Nanobody design against Acinetobacter TusB

The binder, a nanobody, covers a surface of the sulfurtransferase complex subunit TusB made up of a largely nonpolar helix face, neighbouring strands and the chain's C-terminal end. All structures and binding effects here come from computation rather than measurement.

Target: MKSNQTLYLVQSTYAHTDAALNKLLQIHTMHDAIILMGDSVLFAEDQRLMHLENIYILENDAEILVSNLPTHIQCIHYAQFADLILNFTRSISLK

Starting binder: EVQLVESGGGLVKPGGSLRLSCAASGFTSVLFFMAWFRQAPGKEREFVSAIVDNGGTGYARSVKGRFTISRDNAKNSLYLQMNSLRAEDTAVYYCAALDLSDDDDVNNLDFYWGQGTLVTVSS

Here is the predicted structure of the unmutated complex.
């Protein structure tokens, strides 16, 4: 029986996102969700994320992407962001 | 002590306008995400509108074009201008905020909530 789901907000600066993703991989479980925020969205195509599900980017942050959004990542509006925060039993910021 | 305090609710006729305010105190930095929710009698709380610290906004479909959210980052104050009010807008309106300024690498997050302000739209 799975007990809890965690929502991770990856808020790291560009320089710190490599470490943040390594930390995320150490603590992430299969049913967790991930929001890439700010400069961390530049890691959207990173190999560490390719096999993970439930990855989101806020619509205003998606504007900094040069290429199309990878198929395993969803762009979300602020209403959806609020729903994620409210519906997960735990939310954790990785900076 | 961290607080969100709503004001500006009241009784208004259909087609009228109200302006809600939310004063945030006890925060040391600009709040990343501020939002309005509402709860009508016998219904679940629902999203109304949100604004982030850089000015991006979102609206529920039912209020888009009639409500305008804004904020004053210097004061951490949140506002909702409600125009063309309808009976269906009758609800307690709640201010909510998410503070993402914690310097720790990993932390637990939840919304802060105000006490609510009642808006009644009735003839």
């Amino acid at each position: 029986m799975k007990s809890n789901q965690t929502l991770y907000l990856v808020q790291s600066t560009y320089a710190h996102t490599d470490a943040a993703l390594n930390k995320l991989l150490q603590i992430h479980t299969m049913h967790d969700a991930i929001i890439l925020m700010g400069d961390s969205v530049l890691f959207a195509e990173d190999q560490r994320l390719m096999h993970l599900e439930n990855i989101y980017i806020l619509e205003n942050d998606a504007e900094i992407l040069v290429s199309n959004l990878p198929t395993h990542i969803q762009c979300i509006h602020y209403a959806q962001f609020a729903d994620l925060i409210l519906n997960f039993t735990r939310s954790i910021s990785l900076k | 002590e961290v607080q969100l305090v709503e004001s500006g609710g009241g009784l208004v006729k259909p087609g009228g306008s109200l302006r809600l305010s939310c004063a945030a105190s006890g925060f040391t930095s600009v709040l990343f995400f501020m939002a309005w929710f509402r709860q009508a009698p016998g219904k679940e709380r629902e999203f109304v509108s949100a604004i982030v610290d850089n000015g991006g906004t979102g609206y529920a479909r039912s209020v888009k074009g009639r409500f305008t959210i804004s904020r004053d980052n210097a004061k951490n104050s949140l506002y909702l201008q409600m125009n063309s009010l309808r009976a269906e807008d009758t609800a307690v309106y709640y201010c909510a905020a998410l503070d993402l300024s914690d310097d720790d690498d990993v932390n637990n997050l939840d919304f802060y909530w105000g006490q609510g302000t009642l808006v009644t739209v009735s003839s």

Numbering is sequential along each chain, not an antibody scheme, and residues are the binder's unless marked as the target's. Each step changes the reference, the best design so far.

1. Q: What is tyrosine in place of Gly56 likely to do to binding? A: Likely diminish it greatly. This CDR2 glycine grazes target Tyr78, and the variant has no reliable pose. The site may lack room for a side chain or need glycine's flexible backbone.

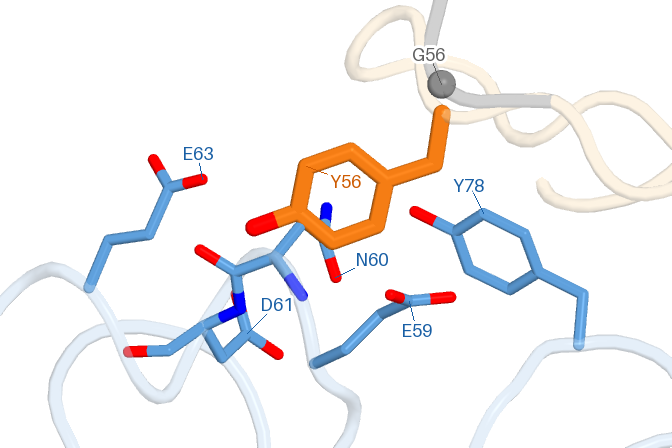
Tyrosine in place of Gly56, overlaid on the reference pose near target Asn60 and Tyr78, with the old residue gray, the new orange and the target blue. The close-ups each come from a single predicted structure, whose polar contacts are dashed; the text counts only contacts that most of the models share.

2. Q: With isoleucine in place of Val52 and Ser101, alanine in place of Asp105 and aspartate in place of Asn108, is binding stronger? A: No, it is predicted to be weaker. Ala105 in CDR3 keeps the backbone hydrogen bond to target Lys95 but loses the salt bridge to target Lys23, one possible cause among several.

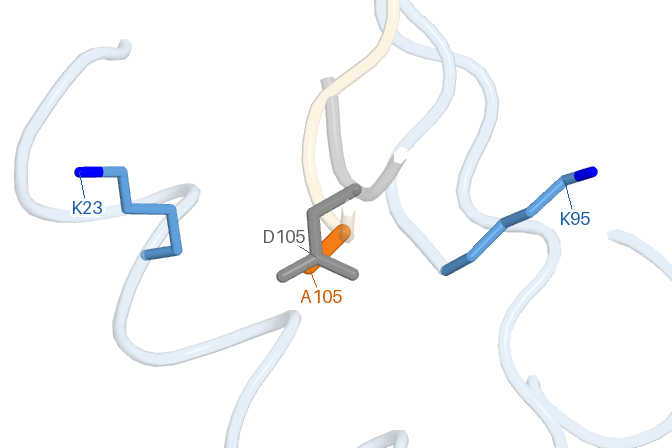
Alanine in place of Asp105, with target Lys23 and Lys95.

3. Q: Should asparagine in place of Phe33 and threonine in place of Leu109 worsen binding? A: Yes, the prediction is far worse, with no dependable pose. Phe33 in CDR1 lies against target Tyr78, Phe81 and Ala82, and Leu109 in CDR3 against target Leu9, Ser91 and Ser93. Smaller polar groups probably cover these surfaces poorly.

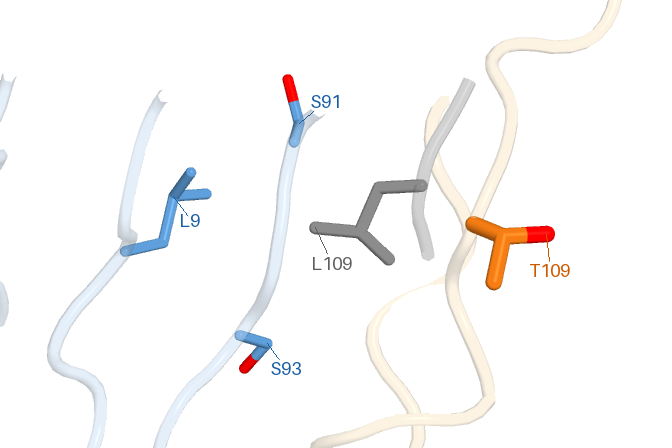
Threonine in place of Leu109, overlaid on the reference pose near target Leu9, Ser91 and Ser93.

4. Q: What are valine in place of Thr57 and Leu98, tyrosine in place of Leu109 and glycine in place of Phe111 likely to do? A: Likely nothing overall, so the reference stays. The pose shifts, and Phe111's packing against the target helix disappears. Tyr109 may compensate by lying along target residues 88 to 91 and hydrogen bonding to target Ile85's backbone.

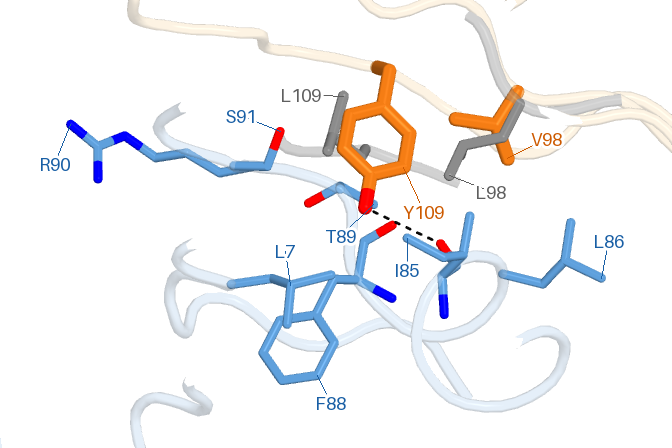
Tyrosine in place of Leu109 and valine in place of Leu98 near target Ile85 and Phe88, with the old binder overlaid on the new pose.

5. Q: With glutamate in place of Asn107 and valine in place of Leu109, is binding stronger? A: Yes, stronger in the model, and this becomes the reference. Both positions keep their backbone hydrogen bonds, to target Ser93 and Ser91 respectively. Valine's preference for strands may suit this pairing, though neither change is tested alone.

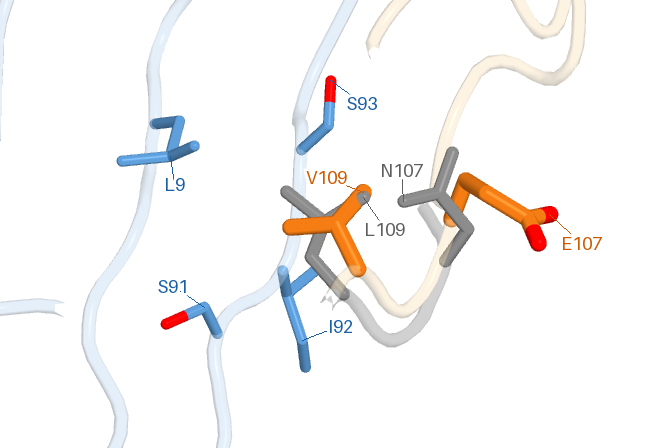
Valine in place of Leu109 and glutamate in place of Asn107, with target Ser91 and Ser93.

6. Q: Should glycine in place of Ser29, threonine in place of Val52 and glutamate in place of Asp105 and Asn108 worsen binding? A: No, it is predicted to improve, and all four carry forward. Their contacts stay much the same, including the salt bridge to target Lys23. Leu100 and Ser101 now engage target Lys95, perhaps outweighing packing lost elsewhere.

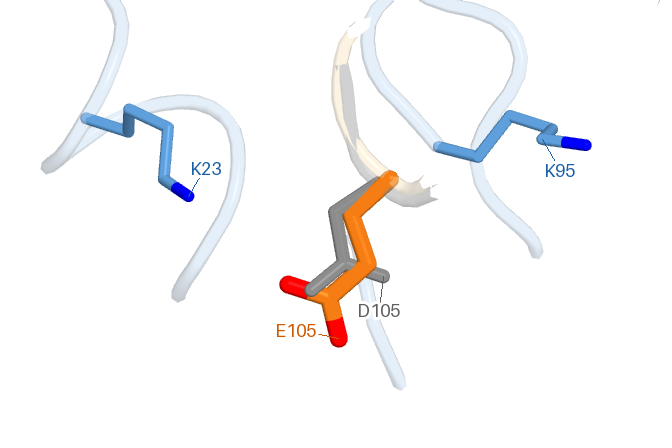
Glutamate in place of Asp105, with target Lys23 and Lys95.

7. Q: What are tyrosine in place of Gly56 and Glu105, valine in place of Leu98 and isoleucine in place of Phe111 likely to do? A: Likely diminish binding sharply. No trustworthy pose emerges. The variant repeats step 1's change, removes a salt-bridging charge and shrinks two side chains facing target Ile85, so blame may be shared.

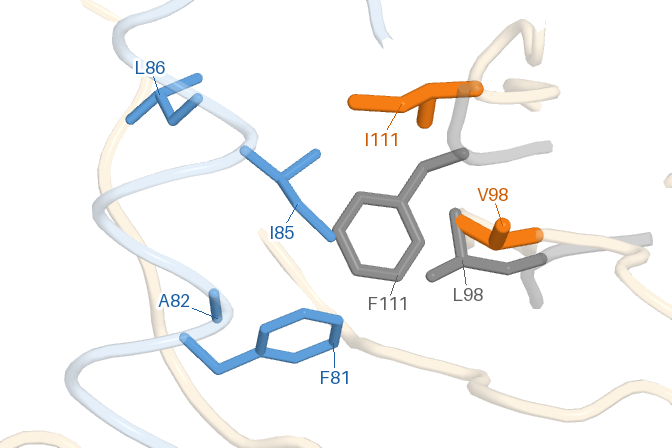
Isoleucine in place of Phe111 and valine in place of Leu98, with target Phe81, Ile85 and Leu86.

8. Q: With leucine in place of Phe32 and phenylalanine in place of Leu100, is binding stronger? A: No, computed binding is weaker. Phe100 trades target Lys95 for target Leu9, Gln11 and Ser93. Leu32 loses target Met37 and only brushes target Gln11, suggesting that an aromatic ring fits better there.

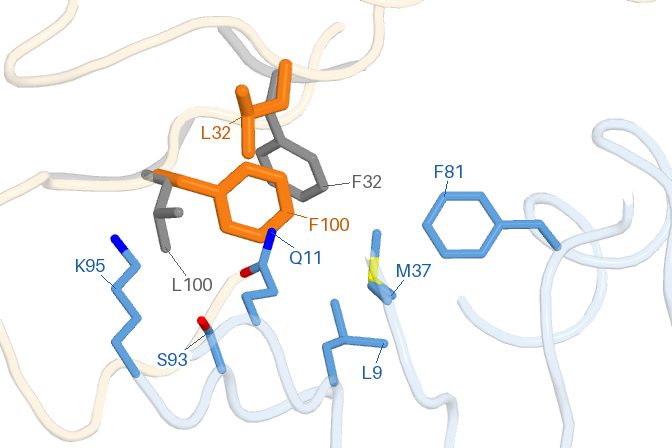
Phenylalanine in place of Leu100 and leucine in place of Phe32, with target Leu9, Gln11 and Met37.

9. Q: Should tyrosine in place of Asp103 and tryptophan in place of Phe111 worsen binding? A: Yes, it is expected to be far worse. Position 103 still skims target Lys95, and Trp111 still meets target Ala82, Ile85 and Leu86. Phe32, Ala50 and Leu100 lose contacts, so the added bulk may disturb the fit.

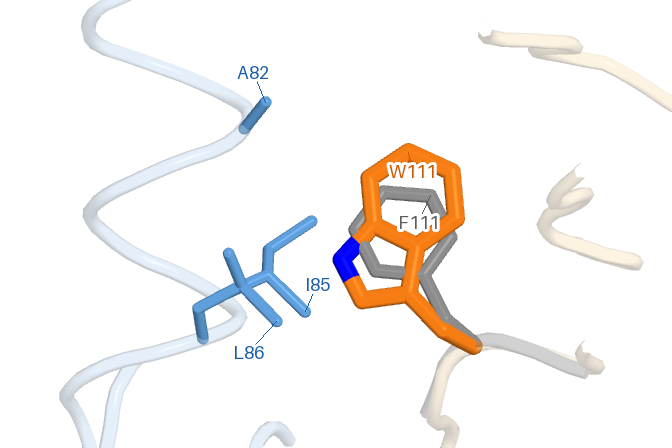
Tryptophan in place of Phe111, with target Ala82, Ile85 and Leu86.

10. Q: What are tryptophan in place of Phe32 and tyrosine in place of Leu100 likely to do? A: Likely nothing, and neither is kept. Trp32 adds target Leu9 and Phe81, and Tyr100 adds target Gln11, but Leu98 leaves target Ile85, possibly cancelling the gains.

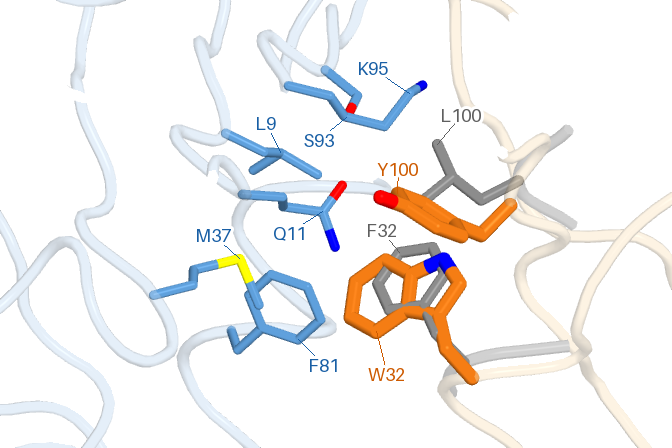
Tryptophan in place of Phe32 and tyrosine in place of Leu100, with target Leu9, Gln11 and Phe81.

11. Q: With arginine in place of Asp99, is binding stronger? A: Yes, it is predicted to be stronger, giving a new reference. Neither residue steadily touches the target, so direct contacts do not explain this. A positive charge may settle the acidic CDR3. Glu107 gains a salt bridge to target Lys95, but also does so in steps 8 and 10.

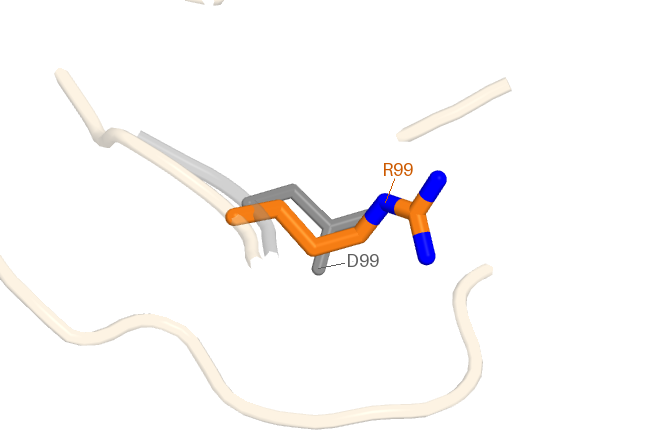
Arginine in place of Asp99, with no target residue near enough to draw.

12. Q: Should threonine in place of Val109 and tryptophan in place of Phe111 worsen binding? A: Yes, modelled binding is far worse. Position 109 loses its packing and backbone bond with target Ser91, and position 111 loses target Ala82. Either change could unseat this end of CDR3.

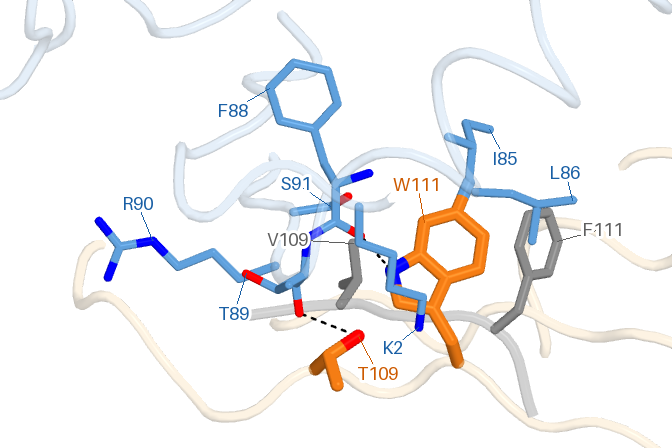
Tryptophan in place of Phe111 and threonine in place of Val109 near target Ile85 and Ser91, with the old binder overlaid on the new pose.

13. Q: What are glutamate in place of Asp104 and tyrosine in place of Glu107 likely to do? A: Likely diminish binding greatly. Tyr107 gains a hydrogen bond to target Gln11, but target Lys95 loses both Glu107's salt bridge and Asp104's backbone hydrogen bond, apparently a poor trade.

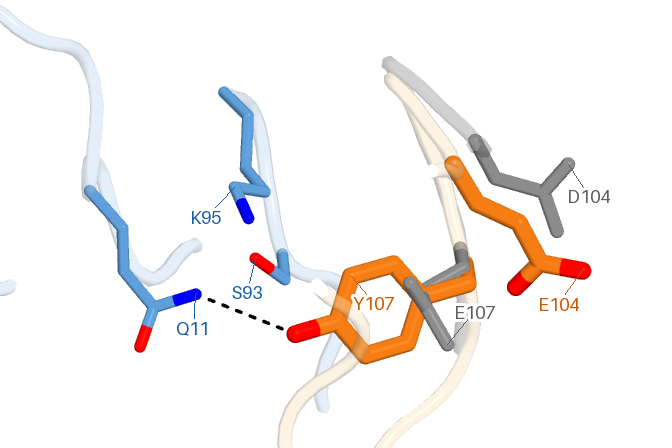
Tyrosine in place of Glu107 and glutamate in place of Asp104, with target Gln11, Ser93 and Lys95.

14. Q: With tyrosine in place of Phe33 and serine in place of Gly56, is binding stronger? A: No, the prediction is much weaker. Tyr33 adds a hydrogen bond to target Tyr78's backbone, and Ser56 one to target Asn60. These contacts do not explain the drop, though burying hydroxyls or losing glycine might.

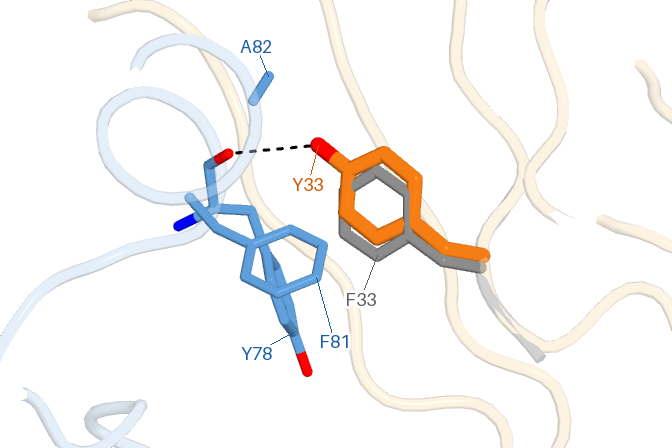
Tyrosine in place of Phe33, with target Tyr78, Phe81 and Ala82.

15. Q: Should leucine in place of Gly56 and methionine in place of Glu107 worsen binding? A: Yes, computed binding is far worse, and the pose is uncertain. Leucine may crowd target Asn60 and Tyr78, and uncharged methionine cannot form the salt bridge to target Lys95.

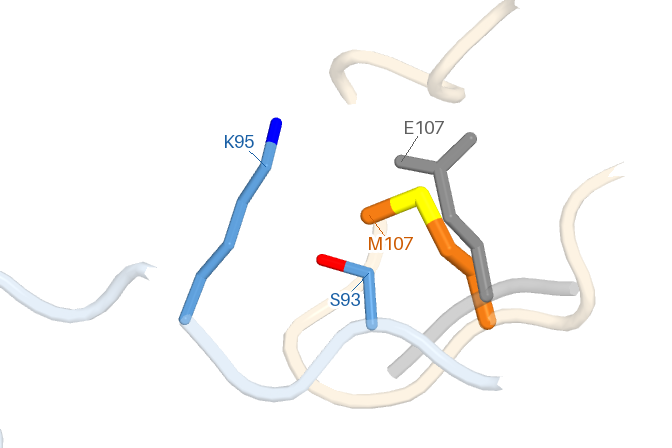
Methionine in place of Glu107, with target Ser93 and Lys95.

16. Q: What is valine in place of Leu98 likely to do? A: Likely diminish binding severely. Leucine rests on target Phe81 and Ile85, while valine scarcely reaches the latter. It seems too short in this pose, although step 4 tolerates it alongside other changes and a shifted pose.

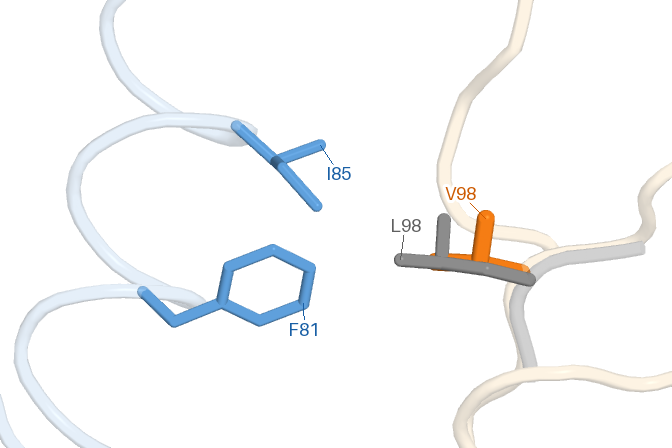
Valine in place of Leu98, with target Phe81 and Ile85.

The best design comes from step 11 and is predicted to bind far better than the start. It carries Gly29, Thr52, Arg99, Glu105, Glu107, Glu108 and Val109.

Final binder: EVQLVESGGGLVKPGGSLRLSCAASGFTGVLFFMAWFRQAPGKEREFVSAITDNGGTGYARSVKGRFTISRDNAKNSLYLQMNSLRAEDTAVYYCAALRLSDDDEVEEVDFYWGQGTLVTVSS

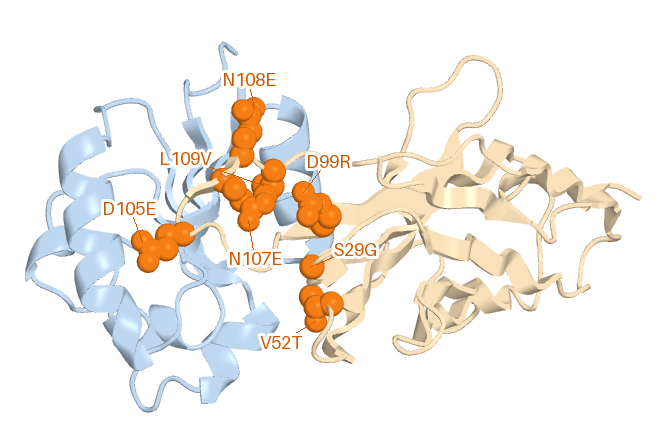
The final complex, with the target pale blue, the binder pale orange and side chains that differ from the start as orange spheres.

The predictions favor nonpolar side chains of well-matched size against the target helix from Tyr78 to Leu86: the binder's Phe33, Leu98 and Phe111, supported by framework Phe37 and Phe47. They also favor an aromatic residue at 32, beside target Gln11 and Met37.

Along the target's C-terminal stretch, they favor backbone pairing through binder positions 105, 107 and 109, with acids at the first two and valine at the third, plus Asp104 beside target Lys95 and arginine at 99. They argue against replacing Gly56, shortening Leu98, adding polarity at 33, or using threonine at 109 or tryptophan at 111. Only positions 56, 98 and 99 are changed alone, so the other preferences are less certain.